# Fitting a nanobody to a Thioclava Hint domain

A protein surface that mixes tyrosine rings, charged side chains and exposed loop backbone poses a chemical problem. A binder has to cover the nonpolar parts while supplying partners for the polar groups that it takes away from water. Here the surface belonged to a Hint domain-containing protein from Thioclava, and the binder was a 114-residue nanobody (VHH).

Target sequence, possibly one domain of the full protein: MEKQAATIVYGLDTAGGAQGVRSAEMVSAVAGIAQGAQIRTLEGDLPIEYLGPGDRIVTRSGMRVLRAVSVQQADRDVLCVTAGSIGHGRPQGPLYVGARTRLRVSGWRAEALYGAAEAEIEAARLCDGTLVQAVSGRSIYLYMLHFDAPETVFAEGVEVAAATVDQPAERA

Starting nanobody: DVQLQESGGGLVQAGGSLRLSCAASGSVSSFASMGWWRQAPGKEREFVARIYNDGNTVLADSVKGRFTISIDSAENTLALQMNRLKPEDTAVYYCFASRDEKYWGQGTQVTVSS

Predicted structure:
């Protein structure tokens, strides 16, 4: 019995051909942004499940072209970051993420936790059981957006680390 | 350098059906995904539907259950079957295809009268 759902990757390749990657075992850690989350794009905010390769995404570094989207189904290790729970009206609506998803925090949270103006932290470390809490009894689709370089996207106004298209070197 | 050409738009009464087609200058199998956006006069563009090369589809909530997206490899076309049309479906419908970048067609008008 497999412990994790299969991951499907939709991506662009250099030959312009379509690609689908079926690898159930590539993702052991639960990271990603849940279906329904509003992602800031050049065309406005869109639910993450509407996005695909070639879309122009607003990132901390400016506009970037989305290279791949990976999708997995998760039934555990998912957190709800409740609306407004991390300050300044953020997230704008409830944001569901995998526990290993890295969020960029700033201000007093970054200072208190790391002594820094900004920091990336796994969502699990924000979990307090009320404002950021585990989700149970639900199966949720989690999306990861992939770019050529490390990027930070905006999900419900929260800065969330994206992935790269590179494969881990240890696997080769 | 990808050319996309939509066809099949027109005038239809509410409750009616229409089928849009999009012809591509290259093989439709060369794209990671294809789909449709629409834009009503004076409004922002709105996502409608996308189909990936493995056949999986995504439809906007506003069209789920009414629209169906498909690829006809033999005809080398993308299709959008639109059923139970409503006046709010009135828009210019744009075909897109994604490969190394996103390519757009020039659009076809769909008008749904009440």
């Amino acid at each position: 019995m497999e412990k994790q759902a299969a991951t499907i990757v939709y991506g662009l390749d250099t030959a312009g051909g379509a690609q689908g990657v079926r690898s159930a075992e590539m993702v052991s850690a639960v990271a990603g942004i849940a279906q329904g989350a509003q992602i800031r794009t050049l065309e406005g905010d869109l639910p993450i499940e509407y996005l695909g390769p070639g879309d122009r995404i607003v990132t901390r570094s400016g506009m970037r072209v989305l290279r791949a989207v990976s999708v997995q189904q998760a039934d555990r290790d998912v957190l709800c970051v409740t609306a407004g729970s991390i300050g300044h009206g953020r997230p704008q609506g409830p944001l569901y993420v995998g526990a290993r998803t890295r969020l960029r925090v700033s201000g007093w949270r970054a200072e208190a936790l790391y002594g820094a103006a900004e920091a990336e932290i796994e969502a699990a470390r924000l979990c307090d059981g009320t404002l950021v809490q585990a989700v149970s009894g639900r199966s949720i689709y989690l999306y990861m957006l992939h770019f050529d370089a490390p990027e930070t996207v905006f999900a419900e106004g929260v800065e969330v680390a994206a992935a790269t298209v590179d494969q881990p070197a240890e696997r080769a | 350098d990808v050319q996309l050409q939509e066809s099949g738009g027109g005038l239809v009464q509410a409750g009616g059906s229409l089928r849009l087609s999009c012809a591509a200058s290259g093989s439709v199998s060369s794209f990671a995904s294809m789909g449709w956006w629409r834009q009503a006069p004076g409004k922002e563009r709105e996502f409608v539907a996308r189909i990936y090369n493995d056949g999986n589809t995504v439809l906007a909530d506003s069209v789920k259950g009414r629209f169906t997206i498909s690829i006809d490899s033999a005809e080398n076309t993308l299709a959008l079957q639109m059923n139970r049309l409503k006046p709010e479906d009135t828009a210019v419908y744009y075909c897109f295809a994604s490969r190394d970048e996103k390519y757009w067609g020039q659009g076809t008008q769909v008008t749904v009268s009440s």

All structures and effects on binding were computed, not measured, and reflect how a structure prediction model judged the interface. Residues are numbered sequentially along each chain, not by an antibody scheme. Each mutant carried one substitution and was compared with the baseline, the best design up to that point. The starting nanobody, the first baseline, could not be placed reliably on the target.

## The CDR1 and CDR2 loops

The affinity of the CDR1 mutant S29Q was estimated to be close to that of the baseline. Glutamine reaches farther than serine and offers more hydrogen-bonding groups, but it found no consistent partner on the target. The binder kept S29.

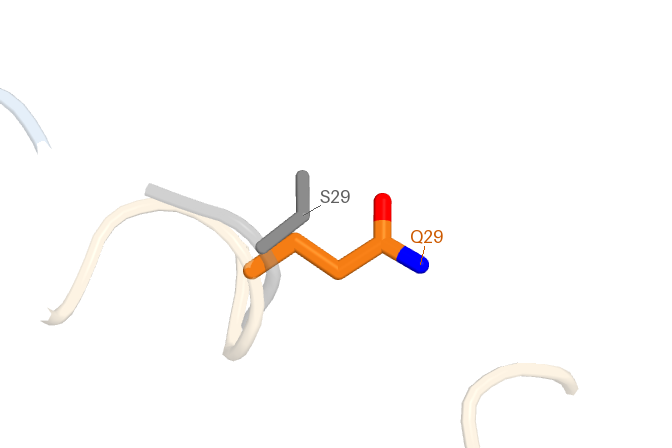
S29Q, with the old side chain in gray and the new one in orange; target residues, blue in the close-ups, were too distant to be drawn here. Each close-up shows one of several predicted models, with close polar atoms joined by dashes; the description keeps to bonds found in a majority of the models.

Predicted affinity after Y52K, in CDR2, stood below that of the baseline. The substitution exchanged a broad aromatic ring for a flexible, positively charged chain. Neither design had a dependable pose, so contacts could not explain the loss, and the tyrosine stayed.

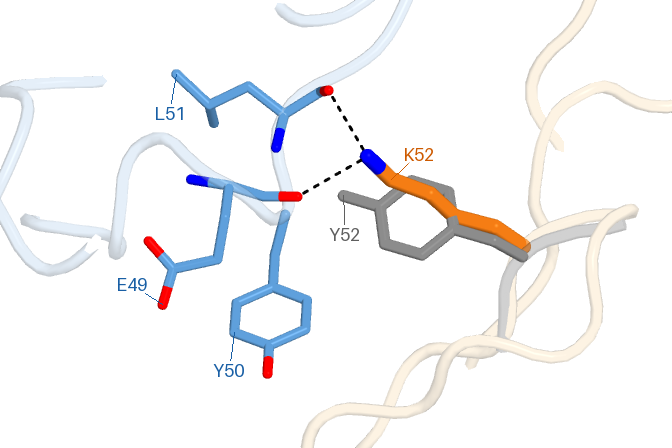
Y52K near target E49, Y50 and L51, with the old binder laid onto the new pose.

For this binder, R50D in CDR2 was predicted to hinder binding. It reversed the charge and shortened the side chain at once. With the placement uncertain both before and after, no particular interaction could be blamed, and the arginine was retained.

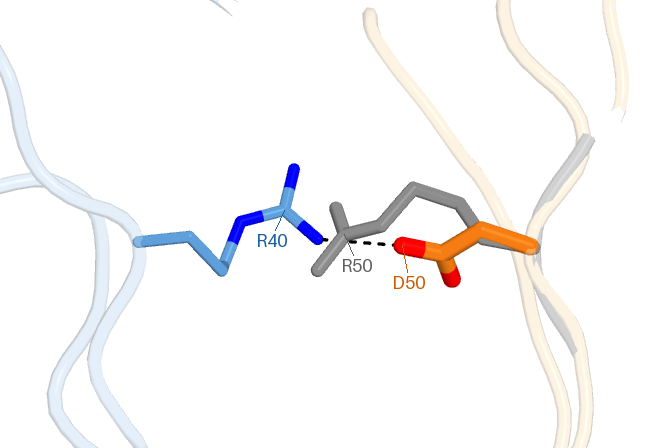
R50D near target R40, with the old binder laid onto the new pose.

For V58H, also in CDR2, the computed verdict on binding was unfavorable. A small, branched hydrocarbon gave way to a larger polar ring. Again there was no reliable interface to interpret, and the starting sequence remained the baseline.

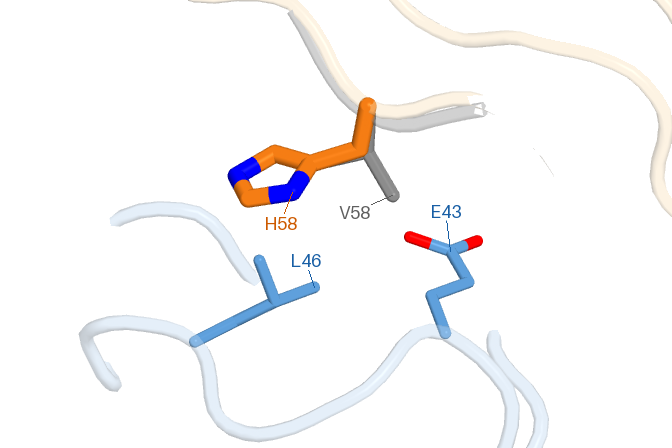
V58H near target E43 and L46, with the old binder laid onto the new pose.

With D54N in CDR2, the nanobody ranked above the baseline in predicted binding. A defined pose now emerged, although the new asparagine only grazed target Y10. Asparagine has nearly the shape of aspartate without its charge, so removing a negative charge here may have mattered more than that faint contact. D54N was carried forward.

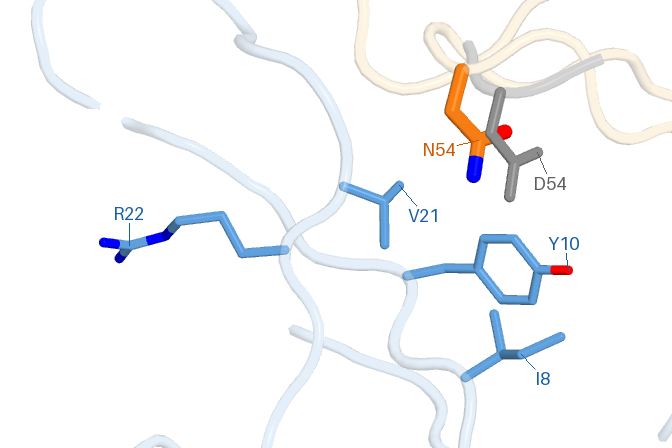
D54N with target I8, Y10, V21 and R22.

With N56H, two positions along the same loop, the binder was expected to bind less tightly. In the baseline, binder N56 both hydrogen-bonded to target Y10 and rested against it; with histidine, the pose became uncertain. Histidine can form hydrogen bonds too, but its bulkier ring probably could not reproduce the geometry of the amide. The asparagine was kept.

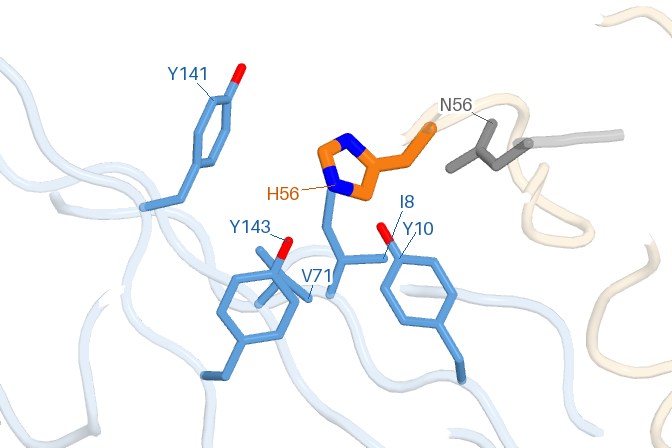
N56H with target I8, Y10, V71, Y141 and Y143.

## CDR1 beside target L12

The affinity of the A32G mutant was estimated to be far lower than that of the baseline. Binder A32 had packed against target L12, and the glycine mutant had no reliable placement. Glycine removes the methyl group and makes the backbone more flexible, and either effect could have contributed. The substitution was discarded.

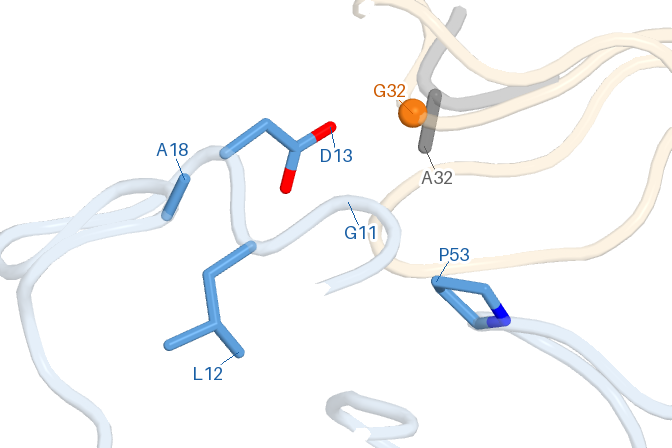
A32G with target G11, L12, D13, A18 and P53.

Predicted affinity after A32D stood far above that of the baseline. In place of the alanine's packing against target L12, the aspartate made only glancing contacts with target G11, L12 and P53. These did not explain so large a gain.

Taken together, the two mutants argued against a simple need for hydrophobic packing at binder position 32, since aspartate gave up much of it. One possible reading was that a side chain here helped to set the shape of CDR1, with aspartate doing so better than alanine. A32D joined D54N in the baseline.

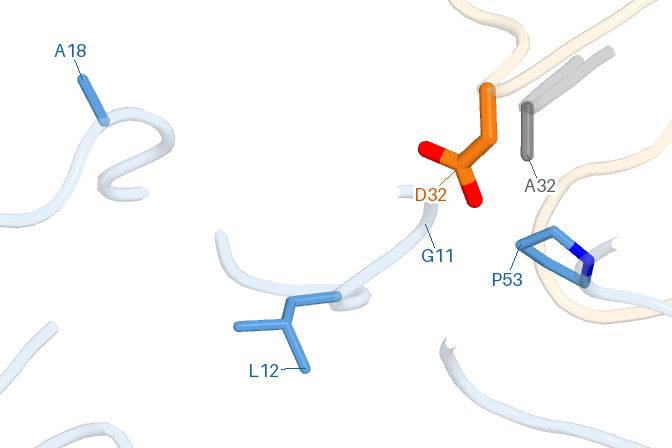
A32D with target G11, L12, A18 and P53.

## CDR2 along the target's tyrosines and loop

In this background, V58Y was predicted to hinder binding severely. Binder V58 had lain against target Y50, whereas the mutant could not be positioned with confidence. Two tyrosines can stack, but only if there is room, and the larger side chain may have crowded a contact that valine already filled. The baseline was unchanged.

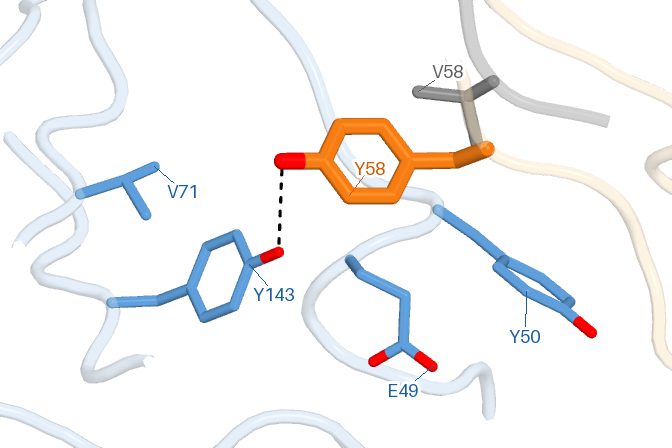
V58Y with target E49, Y50, V71 and Y143.

For V58K, the computed verdict was strongly unfavorable. The valine's contact with target Y50 again gave way to an uncertain pose, even though the neighboring target E49 might have seemed a partner for lysine. Histidine, tyrosine and lysine are all larger and more polar than valine, which suggested that this position suited a compact, nonpolar side chain. Valine stayed.

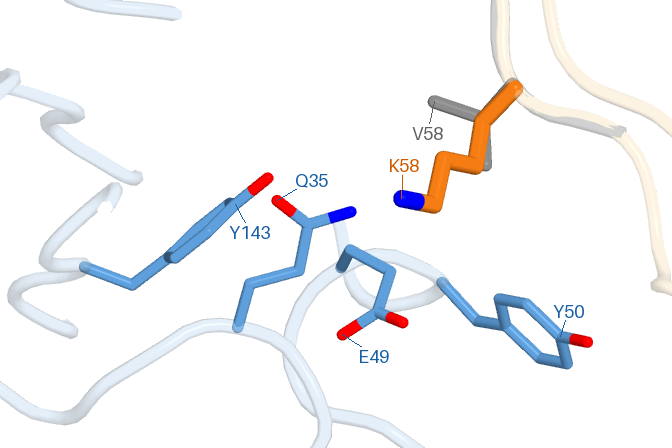
V58K with target Q35, E49, Y50 and Y143, the mutant laid onto the earlier design's pose.

With Y52V, the nanobody ranked far below the baseline in predicted binding. Binder Y52 had packed against target Y10 and hydrogen-bonded to the backbone of target L51, and with valine no dependable pose remained. Valine is hydrophobic, but it lacks both the ring and the hydroxyl, so this mutant alone could not show which loss mattered. It was not kept.

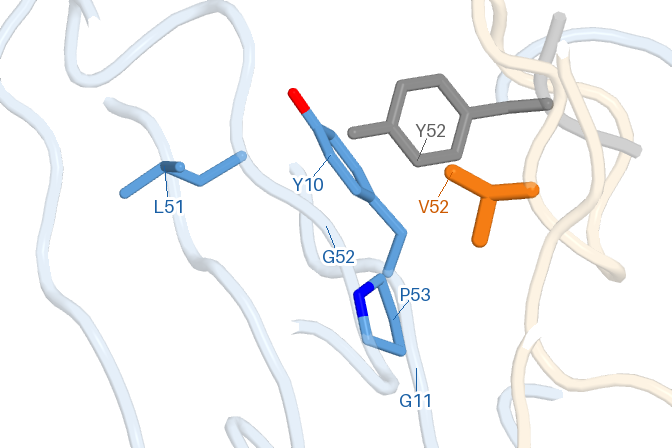
Y52V with target Y10, G11, L51, G52 and P53.

With R50K, the binder was expected to bind much less tightly. Binder R50 had formed a salt bridge with target D55, hydrogen-bonded to the backbone of target Y50 and lain against target G52. In a different pose, lysine kept those polar interactions and added a salt bridge with target E43, but no longer packed against the glycine.

Positive charge alone therefore seemed insufficient. Arginine ends in a flat guanidinium group that can cover exposed backbone while donating hydrogen bonds in several directions, and that shape may have held the pose. An extra salt bridge did not make a better design, and arginine was retained.

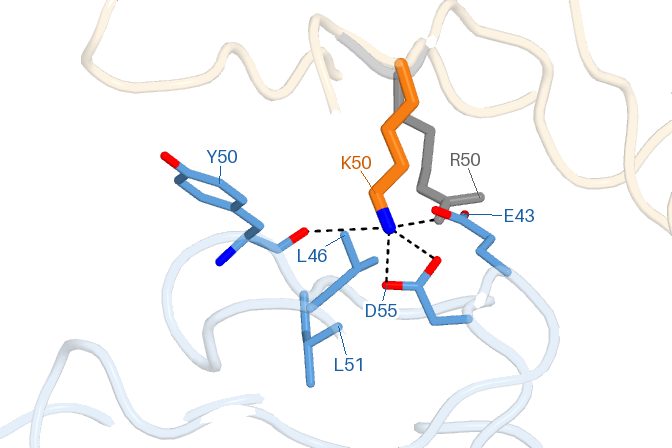
R50K with target E43, L46, Y50, L51 and D55, the old binder laid onto the new pose.

## CDR3 beside target V65 and R67

The affinity of the D100S mutant was estimated to be about the same as that of the baseline. Binder D100 had used its backbone to hydrogen-bond to target R67, while serine only brushed target V65. An aspartate near an arginine can suggest a salt bridge, but that was not the modelled contact, which may be why the charge was dispensable. With no clear gain, the baseline kept D100.

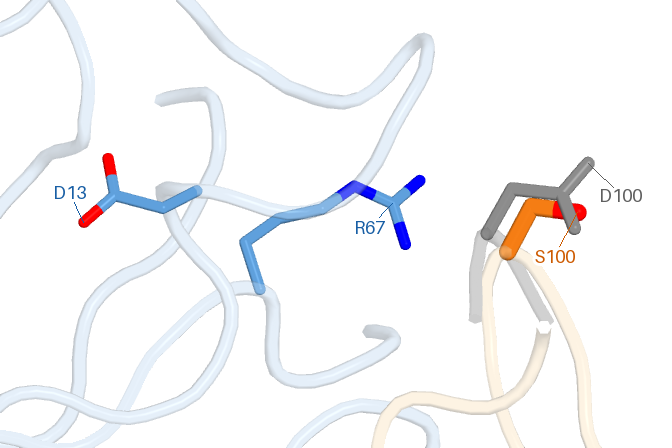
D100S with target D13 and R67.

## Around target G52 and P53

Predicted affinity after Y52F stood above that of the baseline. Removing the hydroxyl cost the hydrogen bond to the backbone of target L51, but the ring still met target Y10 and now also lay against target G52. Elsewhere, binder V58 gained packing against target E49, and binder R99 formed a backbone-to-backbone hydrogen bond with target G54.

Read alongside the lysine and valine mutants, this pointed to the aromatic ring as the useful part of the residue. A hydroxyl must shed water to enter an interface, and its hydrogen bond does not always repay that cost. Its removal may also have let the surfaces settle closer together. Y52F was carried forward.

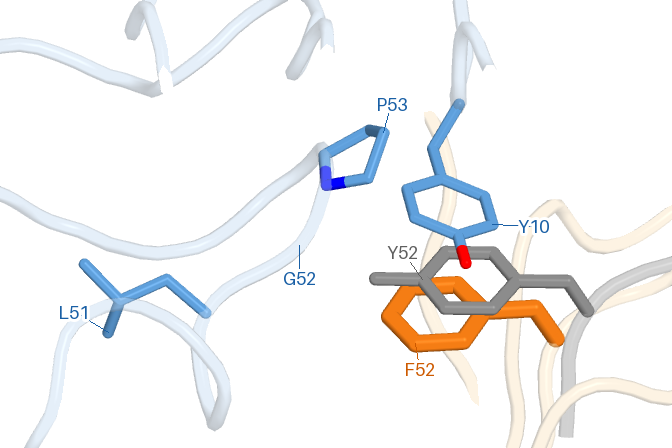
Y52F with target Y10, L51, G52 and P53.

Made again on this baseline, R50D was predicted to hinder binding greatly. This time the arginine's role was visible: it bridged to target D55, hydrogen-bonded to the backbone of target Y50 and covered target G52. The aspartate mutant had no trustworthy pose. A short, negative side chain would probably fail to reach those partners and would repel target D55, so the result fitted a need for both the charge and the shape of arginine. The binder kept R50.

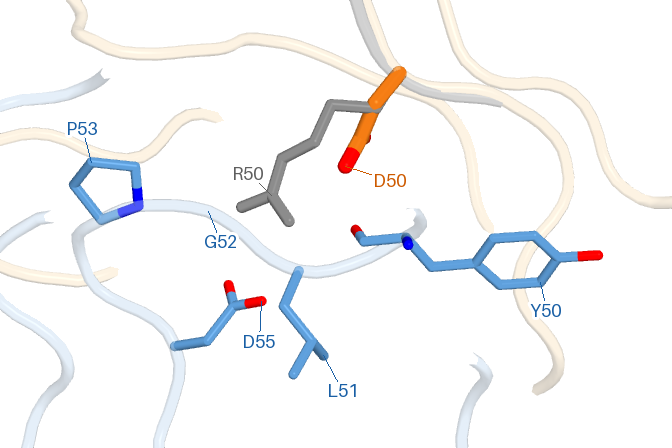
R50D with target Y50, L51, G52, P53 and D55, the mutant laid onto the earlier design's pose.

For S98D in CDR3, the computed verdict on binding was sharply unfavorable. Binder S98 had hydrogen-bonded to the backbone of target P53, but aspartate held no lasting contact. The pose shifted, binder D32 lost its packing against target P53, and binder R50 lost both its hydrogen bond to target Y50 and its contact with target G52.

A proline's backbone offers only a carbonyl acceptor. Serine can donate a hydrogen bond to it and a charged aspartate cannot, so this mismatch plausibly displaced CDR3 and disturbed the other loops with it. Serine was retained.

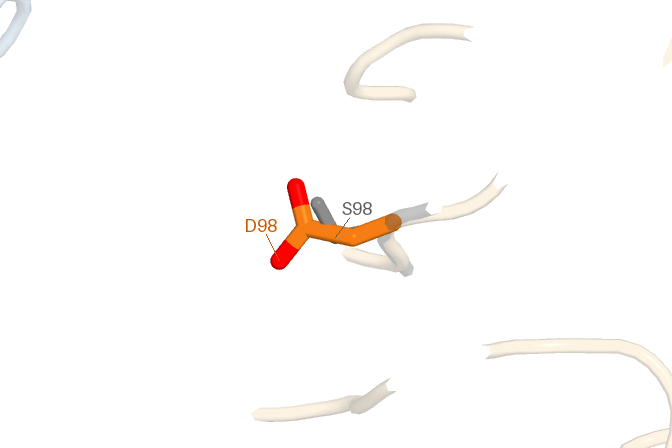
S98D, with the old binder laid onto the new pose and no target residue near enough to be drawn.

## The interface as a whole

The best design combined A32D, Y52F and D54N. It was predicted to bind far better than the starting nanobody, and its interface was modelled with confidence.

Final nanobody: DVQLQESGGGLVQAGGSLRLSCAASGSVSSFDSMGWWRQAPGKEREFVARIFNNGNTVLADSVKGRFTISIDSAENTLALQMNRLKPEDTAVYYCFASRDEKYWGQGTQVTVSS

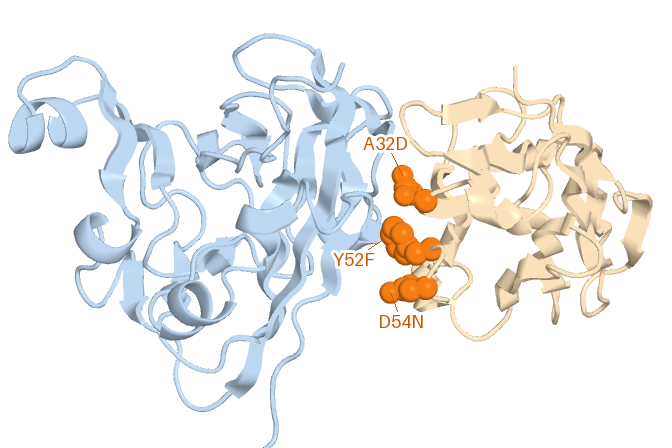
The whole final complex, with the target in pale blue, the binder in pale orange and the side chains that differ from the start as orange spheres.

The predictions favored a binder that closely followed the target's stretch from E49 to D55 while also covering target Y10. In CDR2, that meant arginine at 50 to pair with target D55 and the nearby backbone, an aromatic ring at 52 with phenylalanine preferred, asparagine at 54 and 56 beside target Y10, and a compact valine at 58 against target Y50. They also favored aspartate at binder position 32, for reasons the contacts left unclear, and a small hydrogen-bond donor, serine, at binder position 98.

Other modelled contacts supported this core but were never tested by substitution. In the binder's framework, W37 packed against target E43 and L46, R45 formed a salt bridge with target E43, and F47, A60 and the backbone of D61 met target Y50. In CDR3, the backbone of R99 bonded to target G54, and K102 paired with target D55.

Binder positions 29 and 100 each tolerated the one substitution tried. The predictions disfavored glycine at binder position 32, lysine or aspartate at 50, loss of the ring at 52, histidine at 56, larger and more polar side chains at 58, and a negative charge at 54 or 98.